The target was a putative pre-16S rRNA nuclease from Gammaproteobacteria.

Target sequence: MKTNLIMGFDFGTKKIGVAIGQMVTATATPLSIIRVEKGVPNWCMLEKLISQWKPERLVVGLPLNMDDSHSNMSRRALKFSSELENRFGIAVSNVDERLSTFEARQLYKNGRTESSQEELDDKVAALILESWLRDRI

Starting binder sequence: PDPEVVKAYKIAIKYAMEQGDPEFAQFLIKAVEEGRYADEAREMVRTKSDEEIIAFFQRKAAQ

Structure prediction before any mutation:
């Protein structure tokens, strides 16, 4: 039986946001923020999350340039996608995260406090994943 | 699936994911796919609080 669980990722060189979502209601929830040290994601933590949730598909955001070309960051995100598939044997889809970043900035702006900054990486991952879920046919 | 049934399940599935409870989430996903508790879900979404809906499904998951 397929789980219909999908795990989404907001890739970054210092932090990776992780979210979990599902096809039946097309909703996603922030799950975790994974640290990247000296260019190496915490694969032990990623393995634990994937073993816990057993997602059938992984979704990774691509921070493309304004002209739709790949940036250095988007190439690193593609490398991360390949490593995910190689390590876990789970199909990976990539999605343009530029709209999801805009939505995250609006949320941050609306809830902003001058004395407090909240990490948004897992919330951005949830928005990326919801965008992918909404576009599925 | 019936939108009212989906609405009840959405409440419980969101809760399970927020609590980090993959077993409860998977139970709910399987139940909605199999059409389980459809009549109860329709009634609860009209008459019960989110907490009552969650509690119903928690009890069913424990059986």
């Amino acid at each position: 039986m397929k789980t219909n669980l999908i795990m989404g990722f907001d890739f970054g060189t210092k932090k990776i946001g992780v979210a979990i979502g599902q096809m039946v209601t097309a909703t996603a929830t922030p799950l975790s923020i994974i640290r990247v040290e000296k260019g190496v994601p915490n694969w032990c933590m990623l393995e634990k999350l994937i073993s816990q949730w057993k997602p059938e598909r992984l979704v990774v955001g691509l921070p493309l340039n304004m002209d739709d070309s790949h940036s250095n960051m988007s190439r690193r995100a593609l490398k991360f996608s390949s490593e995910l598939e190689n390590r876990f044997g789970i199909a990976v889809s990539n999605v343009d995260e530029r709209l999801s970043t805009f939505e995250a900035r609006q949320l941050y702006k609306n809830g902003r406090t001058e004395s407090s900054q909240e990490e948004l990486d897992d919330k951005v991952a949830a928005l990326i994943l919801e965008s992918w879920l909404r576009d599925r046919i | 699936p019936d939108p009212e049934v989906v609405k009840a399940y959405k409440i419980a599935i969101k809760y399970a994911m927020e609590q980090g409870d993959p077993e409860f989430a998977q139970f709910l996903i399987k139940a909605v796919e199999e059409g389980r508790y459809a009549d109860e879900a329709r009634e609860m979404v009209r008459t019960k609080s989110d907490e009552e809906i969650i509690a119903f499904f928690q009890r069913k998951a424990a059986q």

All structures and binding effects described here were computed with a model, and none was measured.

## Trial 1: M17F and E18R

Binding to the target after M17F and E18R, both in the binder's first helix, was predicted to improve. M17 had lain against the target's I20, G21, Q22, T29 and W53. F17 kept these neighbours and also reached the target's L5, so the broad ring plausibly filled this largely nonpolar patch more completely. R18, like E18, only grazed the target's T29.

Elsewhere, the binder's K14 met the target's T27, its I29 met V24, and its Q26 left L5 for a hydrogen bond to the T3 backbone. The binder's E33 lost its hydrogen bond to N4. This trial could not divide the credit between the two changes, and both entered the running best.

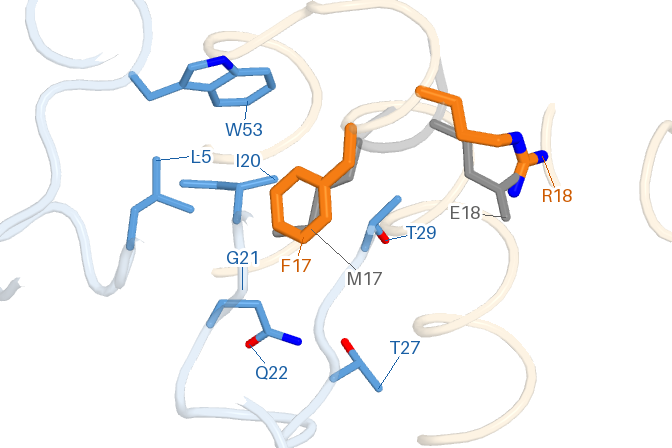
M17F and E18R near the target's L5, I20, T29 and W53, with old side chains in gray, new ones in orange and target residues in blue. These views use one predicted model apiece and draw its polar contacts as dashes; only those that persist from model to model count as bonds in the text.

## Trial 2: F17K

Carrying F17K, the binder was predicted to bind far worse than the running best. The model found no dependable placement for it, so no new contacts could be read. The phenylalanine had rested among the target's L5, I20 and W53, and a lysine there would probably have had to bury its charge with no acidic partner. F17 stayed.

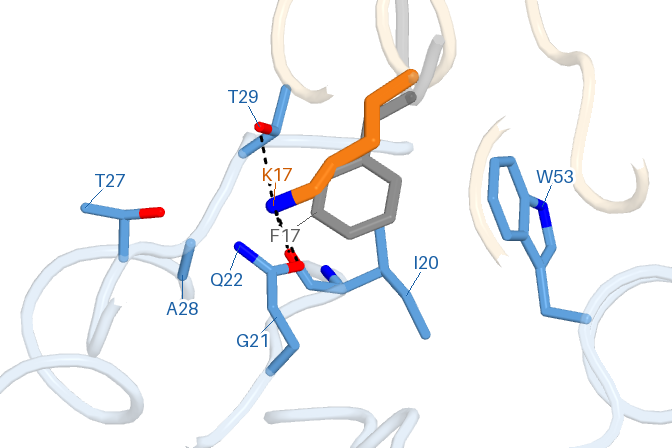
F17K beside the target's I20, Q22, T29 and W53.

## Trial 3: E33Q

With E33Q, in the binder's second helix, predicted binding was essentially unaffected. Glutamate and glutamine both leaned on the target's V24. They have nearly the same shape, and the negative charge apparently added little beside this nonpolar loop residue. The running best retained E33.

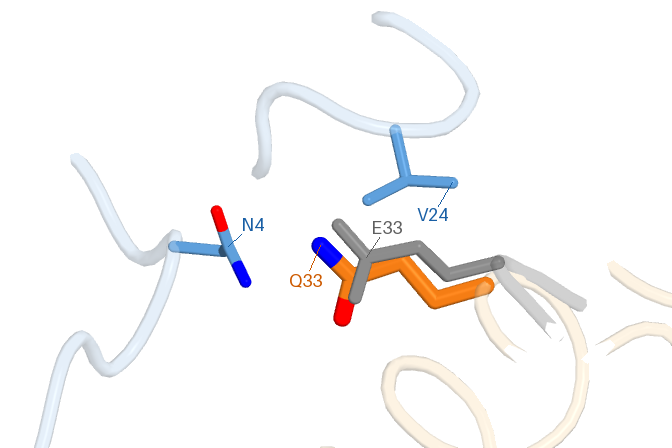
E33Q near the target's N4 and V24.

## Trial 4: F17Y and E33D

Once F17Y and E33D were introduced, the binder was expected to be neither tighter nor weaker to any clear degree. Y17 preserved the ring's contacts with the target's L5, I20, T29 and W53 but gave up G21 and Q22. The shorter D33 still reached the target's V24. The binder's I13 and K14 lost touch with the target's Q22 and T27, respectively.

The site seemed to accept another aromatic ring, although opposing effects of the two changes could not be excluded. Neither was carried forward.

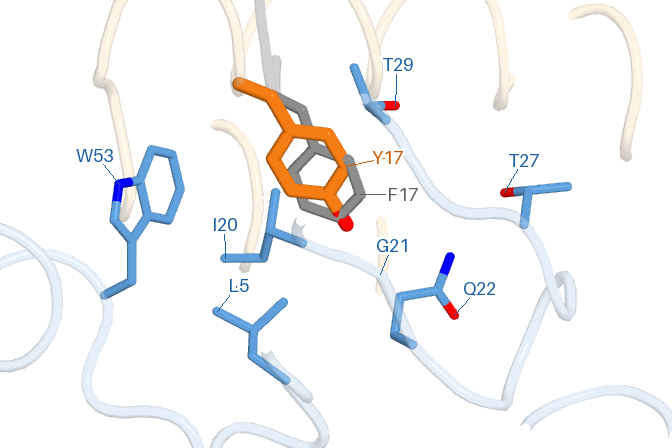
F17Y among the target's L5, I20, T29 and W53.

## Trial 5: A16V

Modelled binding after A16V was greatly reduced, and the complex could no longer be placed reliably. The binder's A16, in the first helix, had only brushed the target's W53, so lost contacts hardly explained the result. Valine is bulkier and less favorable in a helix, and it may have disturbed the binder's own structure next to F17. Alanine was kept.

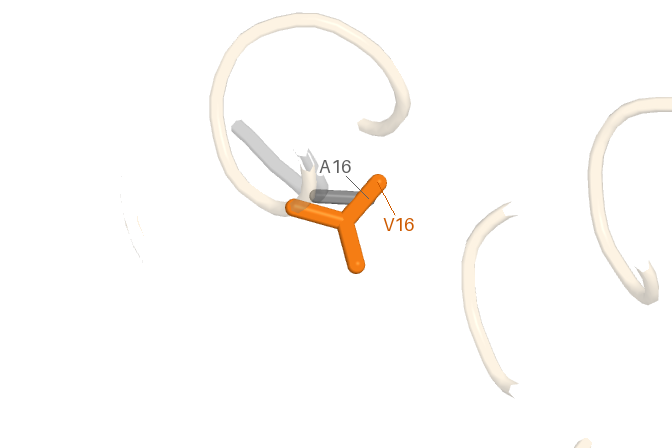
A16V, with no target residue close enough to be drawn.

## Trial 6: F17L and R18I

Carrying F17L and R18I, the binder was computed to bind much more weakly than the running best. No credible bound arrangement emerged. Leucine is nonpolar but lacks the flat ring that had spanned the target's L5, I20 and W53, while isoleucine replaced an arginine that scarcely met the target's T29. Loss of the ring was the likelier cause, but the changes were not tested separately. Both were discarded.

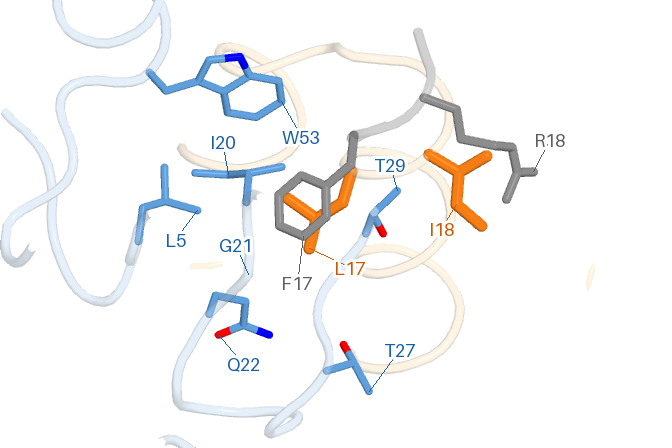
F17L and R18I near the target's L5, I20, T29 and W53.

## Trial 7: G20L

In the case of G20L, predicted binding suffered severely. The binder's G20 sat in the loop between its first two helices, just within reach of the target's Q52 and W53, and the leucine variant had no trustworthy bound structure. Glycine permits backbone angles and close approaches that other residues find costly, and this turn may have needed either. G20 remained.

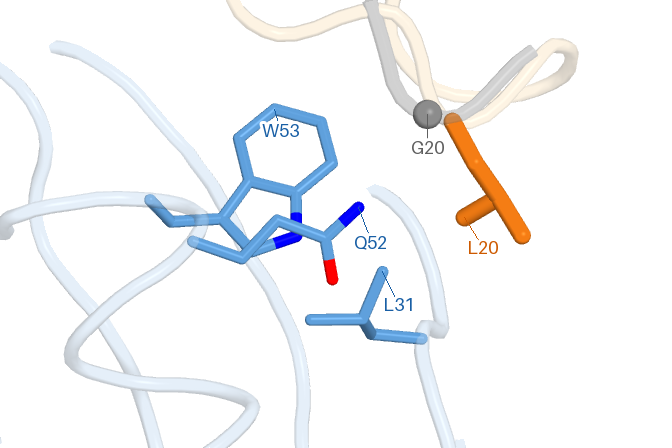
G20L near the target's L31, Q52 and W53.

## Trial 8: P22E

Once P22E was introduced, the model made the binder a weaker one. The binder's P22, at the start of the second helix, had rested against the target's Q52 and W53. Glutamate retained both contacts and added a hydrogen bond to Q52, while the binder's I13 lost contact with the target's Q22.

An exposed hydrogen bond competes with water and often gains little. It probably could not replace a rigid, nonpolar proline ring lying against tryptophan. The running best kept P22.

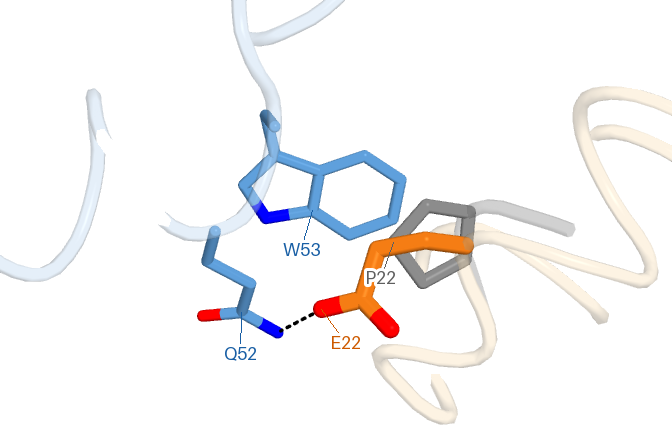
P22E beside the target's Q52 and W53.

## Trial 9: F17K and Q26H

Binding after F17K and Q26H was predicted to fall sharply, and the model could not settle on a complex. The changes removed the binder's central ring and the second-helix glutamine that hydrogen-bonded to the backbone of the target's T3. Since F17K alone had already produced such a fall, the trial revealed little about histidine at position 26. Neither change was retained.

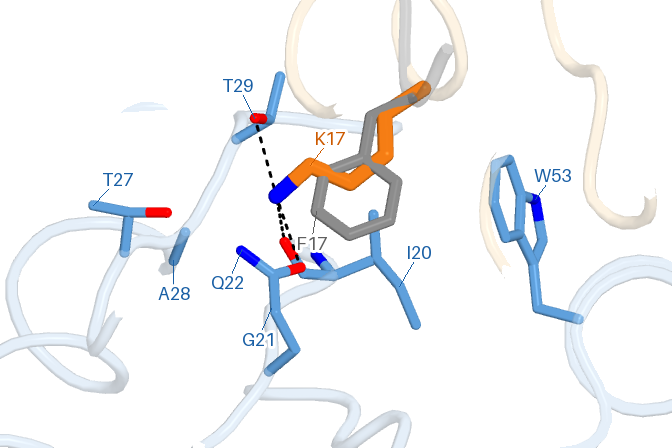
F17K near the target's I20, Q22, T29 and W53.

## Trial 10: I13L

Carrying I13L, the binder was predicted to bind better than the running best. I13, in the first helix, had pressed against the target's Q22, whereas leucine only skimmed it. Around it, the binder's K14 moved from the target's T27 to T29, its I29 gained L5, and its V32 gained T25. The binder's K10 lost T25, and F17 lost G21.

Direct contact at position 13 therefore did not explain the gain. Leucine suits a helix better than isoleucine and may have let the two helices settle more favorably on the target. L13 joined the running best.

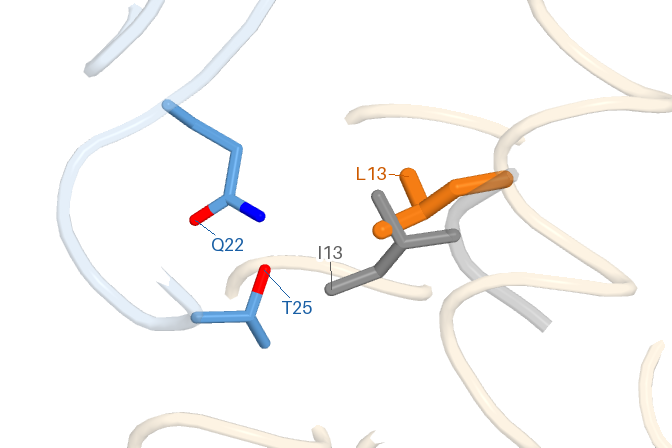
I13L near the target's Q22 and T25.

## Trial 11: F17M

On the return to methionine with F17M, computed binding suffered greatly. M17 still touched the target's I20, T29 and W53 but no longer reached L5. The binder's K14 also lost the target's T29, although K10 regained T25 and E33 regained its hydrogen bond to N4.

A flexible nonpolar chain seemed a poor substitute for the ring. This single reversal suggested that F17 had contributed to the gain in trial 1, though it left the effect of E18R unknown. F17 was kept.

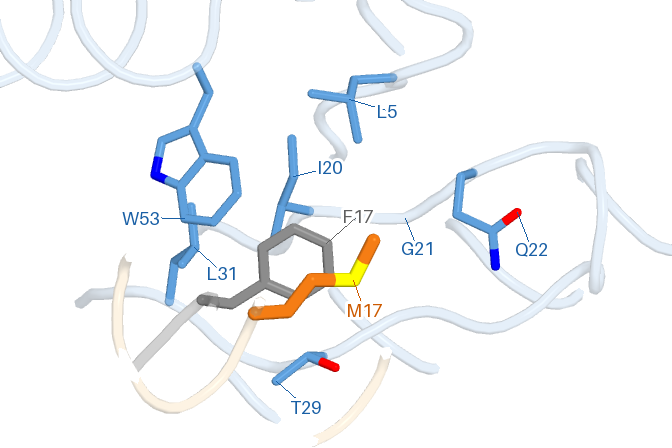
F17M among the target's L5, I20, T29 and W53.

## Trial 12: D21P and V32I

Once D21P and V32I were introduced, the binder was expected to be much weaker, with no convincing position on the target. The binder's D21 had lain in the loop, in marginal contact with the target's W53, and its V32 had fitted against the target's V24 and T25. A proline directly before P22 could have distorted the turn, and isoleucine could have crowded the target's loop. Either might have been responsible, and both were dropped.

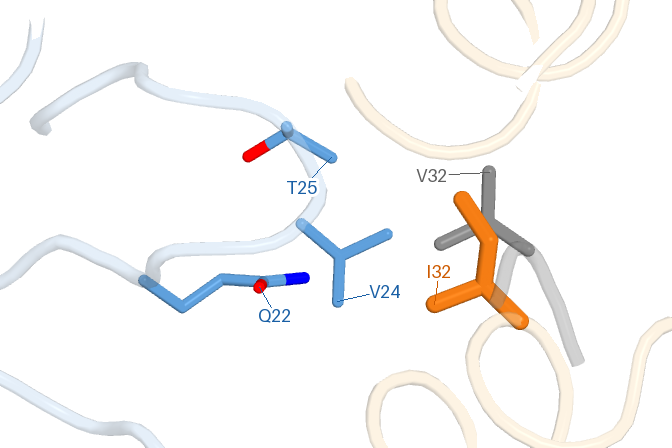
V32I near the target's Q22, V24 and T25.

## Trial 13: F17Q

Binding after F17Q was greatly reduced in the model. Glutamine stayed against the target's I20, T29 and W53 and formed hydrogen bonds to Q22 and T29. It missed the target's L5, however, and the binder's V32 lost T25. Polar partners were thus available, but engaging them apparently did not repay the loss of a large nonpolar surface. As with methionine, the shortfall coincided with failure to reach L5. Phenylalanine remained.

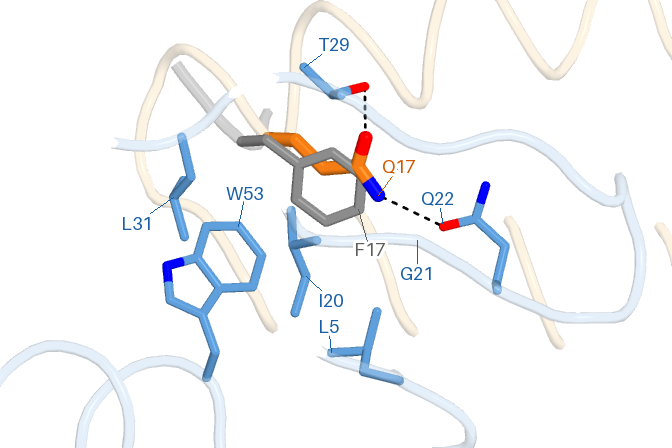
F17Q among the target's L5, I20, Q22, T29 and W53.

## Trial 14: P22D

Carrying P22D, the binder was predicted to bind far worse than the running best. The binder's proline had been resting on the target's W53, and with aspartate no reliable complex was obtained. Both acidic replacements had now fared poorly, consistent with a preference for a nonpolar ring here. Aspartate may have done worse than glutamate because it has less hydrocarbon to lay against tryptophan. P22 stayed.

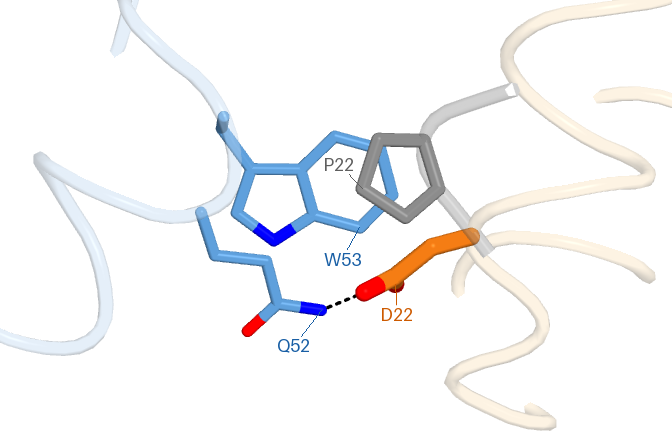
P22D beside the target's Q52 and W53.

## Trial 15: G20S

As for G20S, predicted binding suffered heavily. The backbone of the binder's G20 had been hydrogen-bonded to the target's Q52, and serine preserved that bond. Farther away, the binder's Q26 lost its bond to the target's T3 backbone, while E33 gained one to N4.

The local contacts did not account for so large a drop. With both small serine and bulky leucine poorly tolerated, the turn seemed to depend on glycine itself, which was retained.

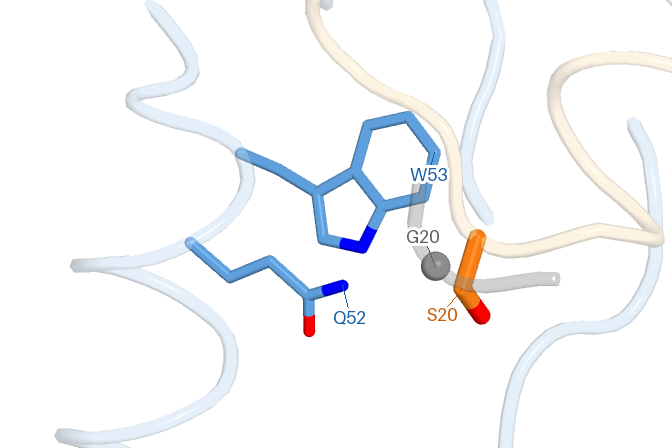
G20S near the target's Q52 and W53.

## Trial 16: V32L

Once V32L was introduced, the binder became far weaker by prediction. Valine had sat snugly against the target's V24 and T25, but the larger leucine made only glancing contact with them. The binder's E33 lost V24, its K14 lost T29, and its Q26 lost the hydrogen bond to T3. New contacts from the binder's K10, L13 and F17 to the target's T25, Q22 and G21, respectively, evidently did not compensate.

Extra bulk may have shifted the second helix, a reading that also fitted the earlier trial containing V32I. V32 was kept.

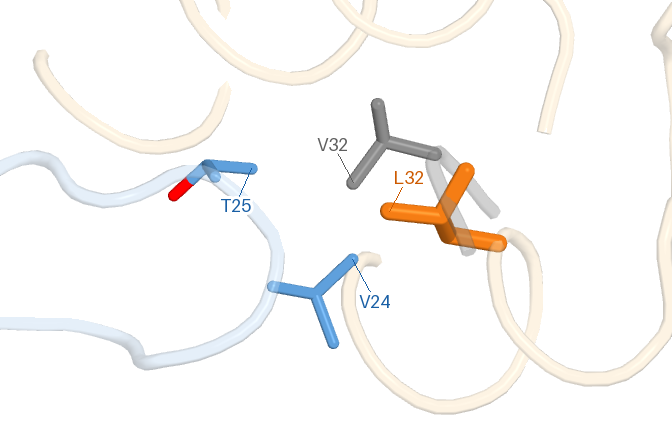
V32L beside the target's V24 and T25.

## Trial 17: I29V

Modelled binding after I29V was much reduced. The binder's I29, in the second helix, had bridged the target's L5 and Q22, and the shorter valine reached only Q22. The binder's K14 and V32 also lost the target's T29 and T25, respectively, while E33 gained a hydrogen bond to N4. Removing a little hydrocarbon probably loosened the fit beyond the position itself. Isoleucine remained.

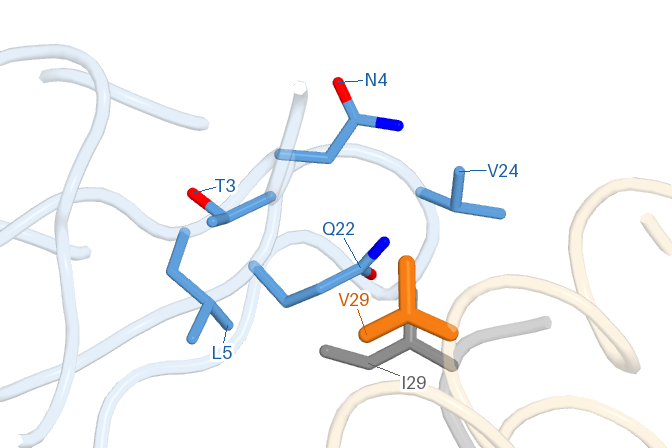
I29V near the target's L5, Q22 and V24.

## Trial 18: K14H

Carrying K14H, the binder was predicted to bind better than the running best. Histidine, in the first helix, lay against the target's T29 as lysine had. The binder's R18 now also settled against T29, its I29 exchanged the target's L5 for V24, and its V6 lost T25.

A compact, mostly neutral ring may have suited this strand better than a long charged chain, leaving room for the neighbouring arginine, though the contacts did not establish a cause. The gain also showed that the binder's I29 need not touch L5 specifically. H14 was carried forward.

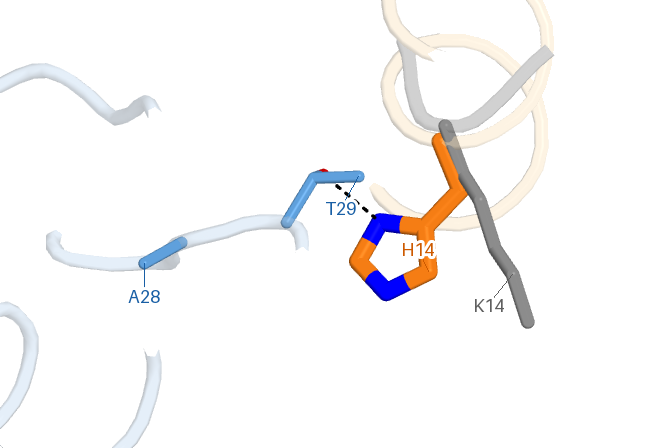
K14H beside the target's A28 and T29.

## The final design

The best design overall combined I13L, K14H, M17F and E18R. It was predicted to bind far better than the starting binder, and the model was confident in its interface.

Final binder sequence: PDPEVVKAYKIALHYAFRQGDPEFAQFLIKAVEEGRYADEAREMVRTKSDEEIIAFFQRKAAQ

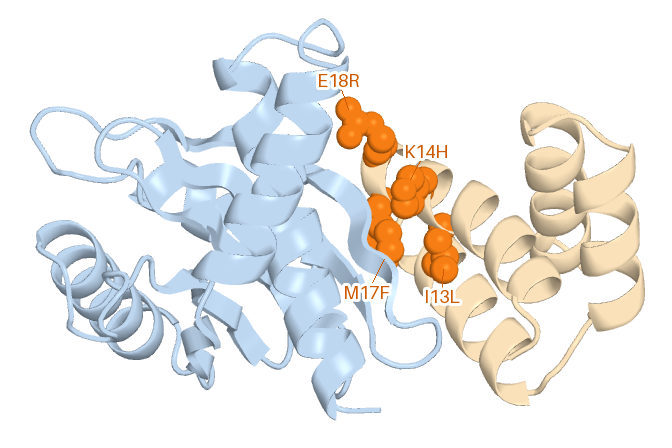
The whole final complex, with the target in pale blue, the binder in pale orange and side chains that differ from the start as orange spheres.

## What the target wanted from a binder

Above all, the predictions favored an aromatic ring at binder position 17, covering the target's L5, I20, T29 and W53. Phenylalanine served well, and tyrosine appeared tolerable in a paired change. Along the same helix they favored leucine at 13 and histidine at 14, the latter against the target's T29. The binder's R18 also met T29 and hydrogen-bonded to the P30 backbone, and its K10 touched T27, though neither was tested alone.

In the loop and second helix, the predictions favored glycine at 20, proline at 22 against the target's W53, and closely sized nonpolar residues: isoleucine at 29 against Q22 and V24, and valine at 32 against T25. The binder's Q26 supplied a hydrogen bond to the target's T3 backbone, of untested value, while position 33 tolerated loss of its charge beside V24.

The predictions disfavored charged, polar or flexible replacements for the binder's F17, acidic residues at 22, a side chain at 20, added bulk at 16 or 32, and a shorter residue at 29. New hydrogen bonds did not make up for poorer nonpolar fit in the modelled complexes.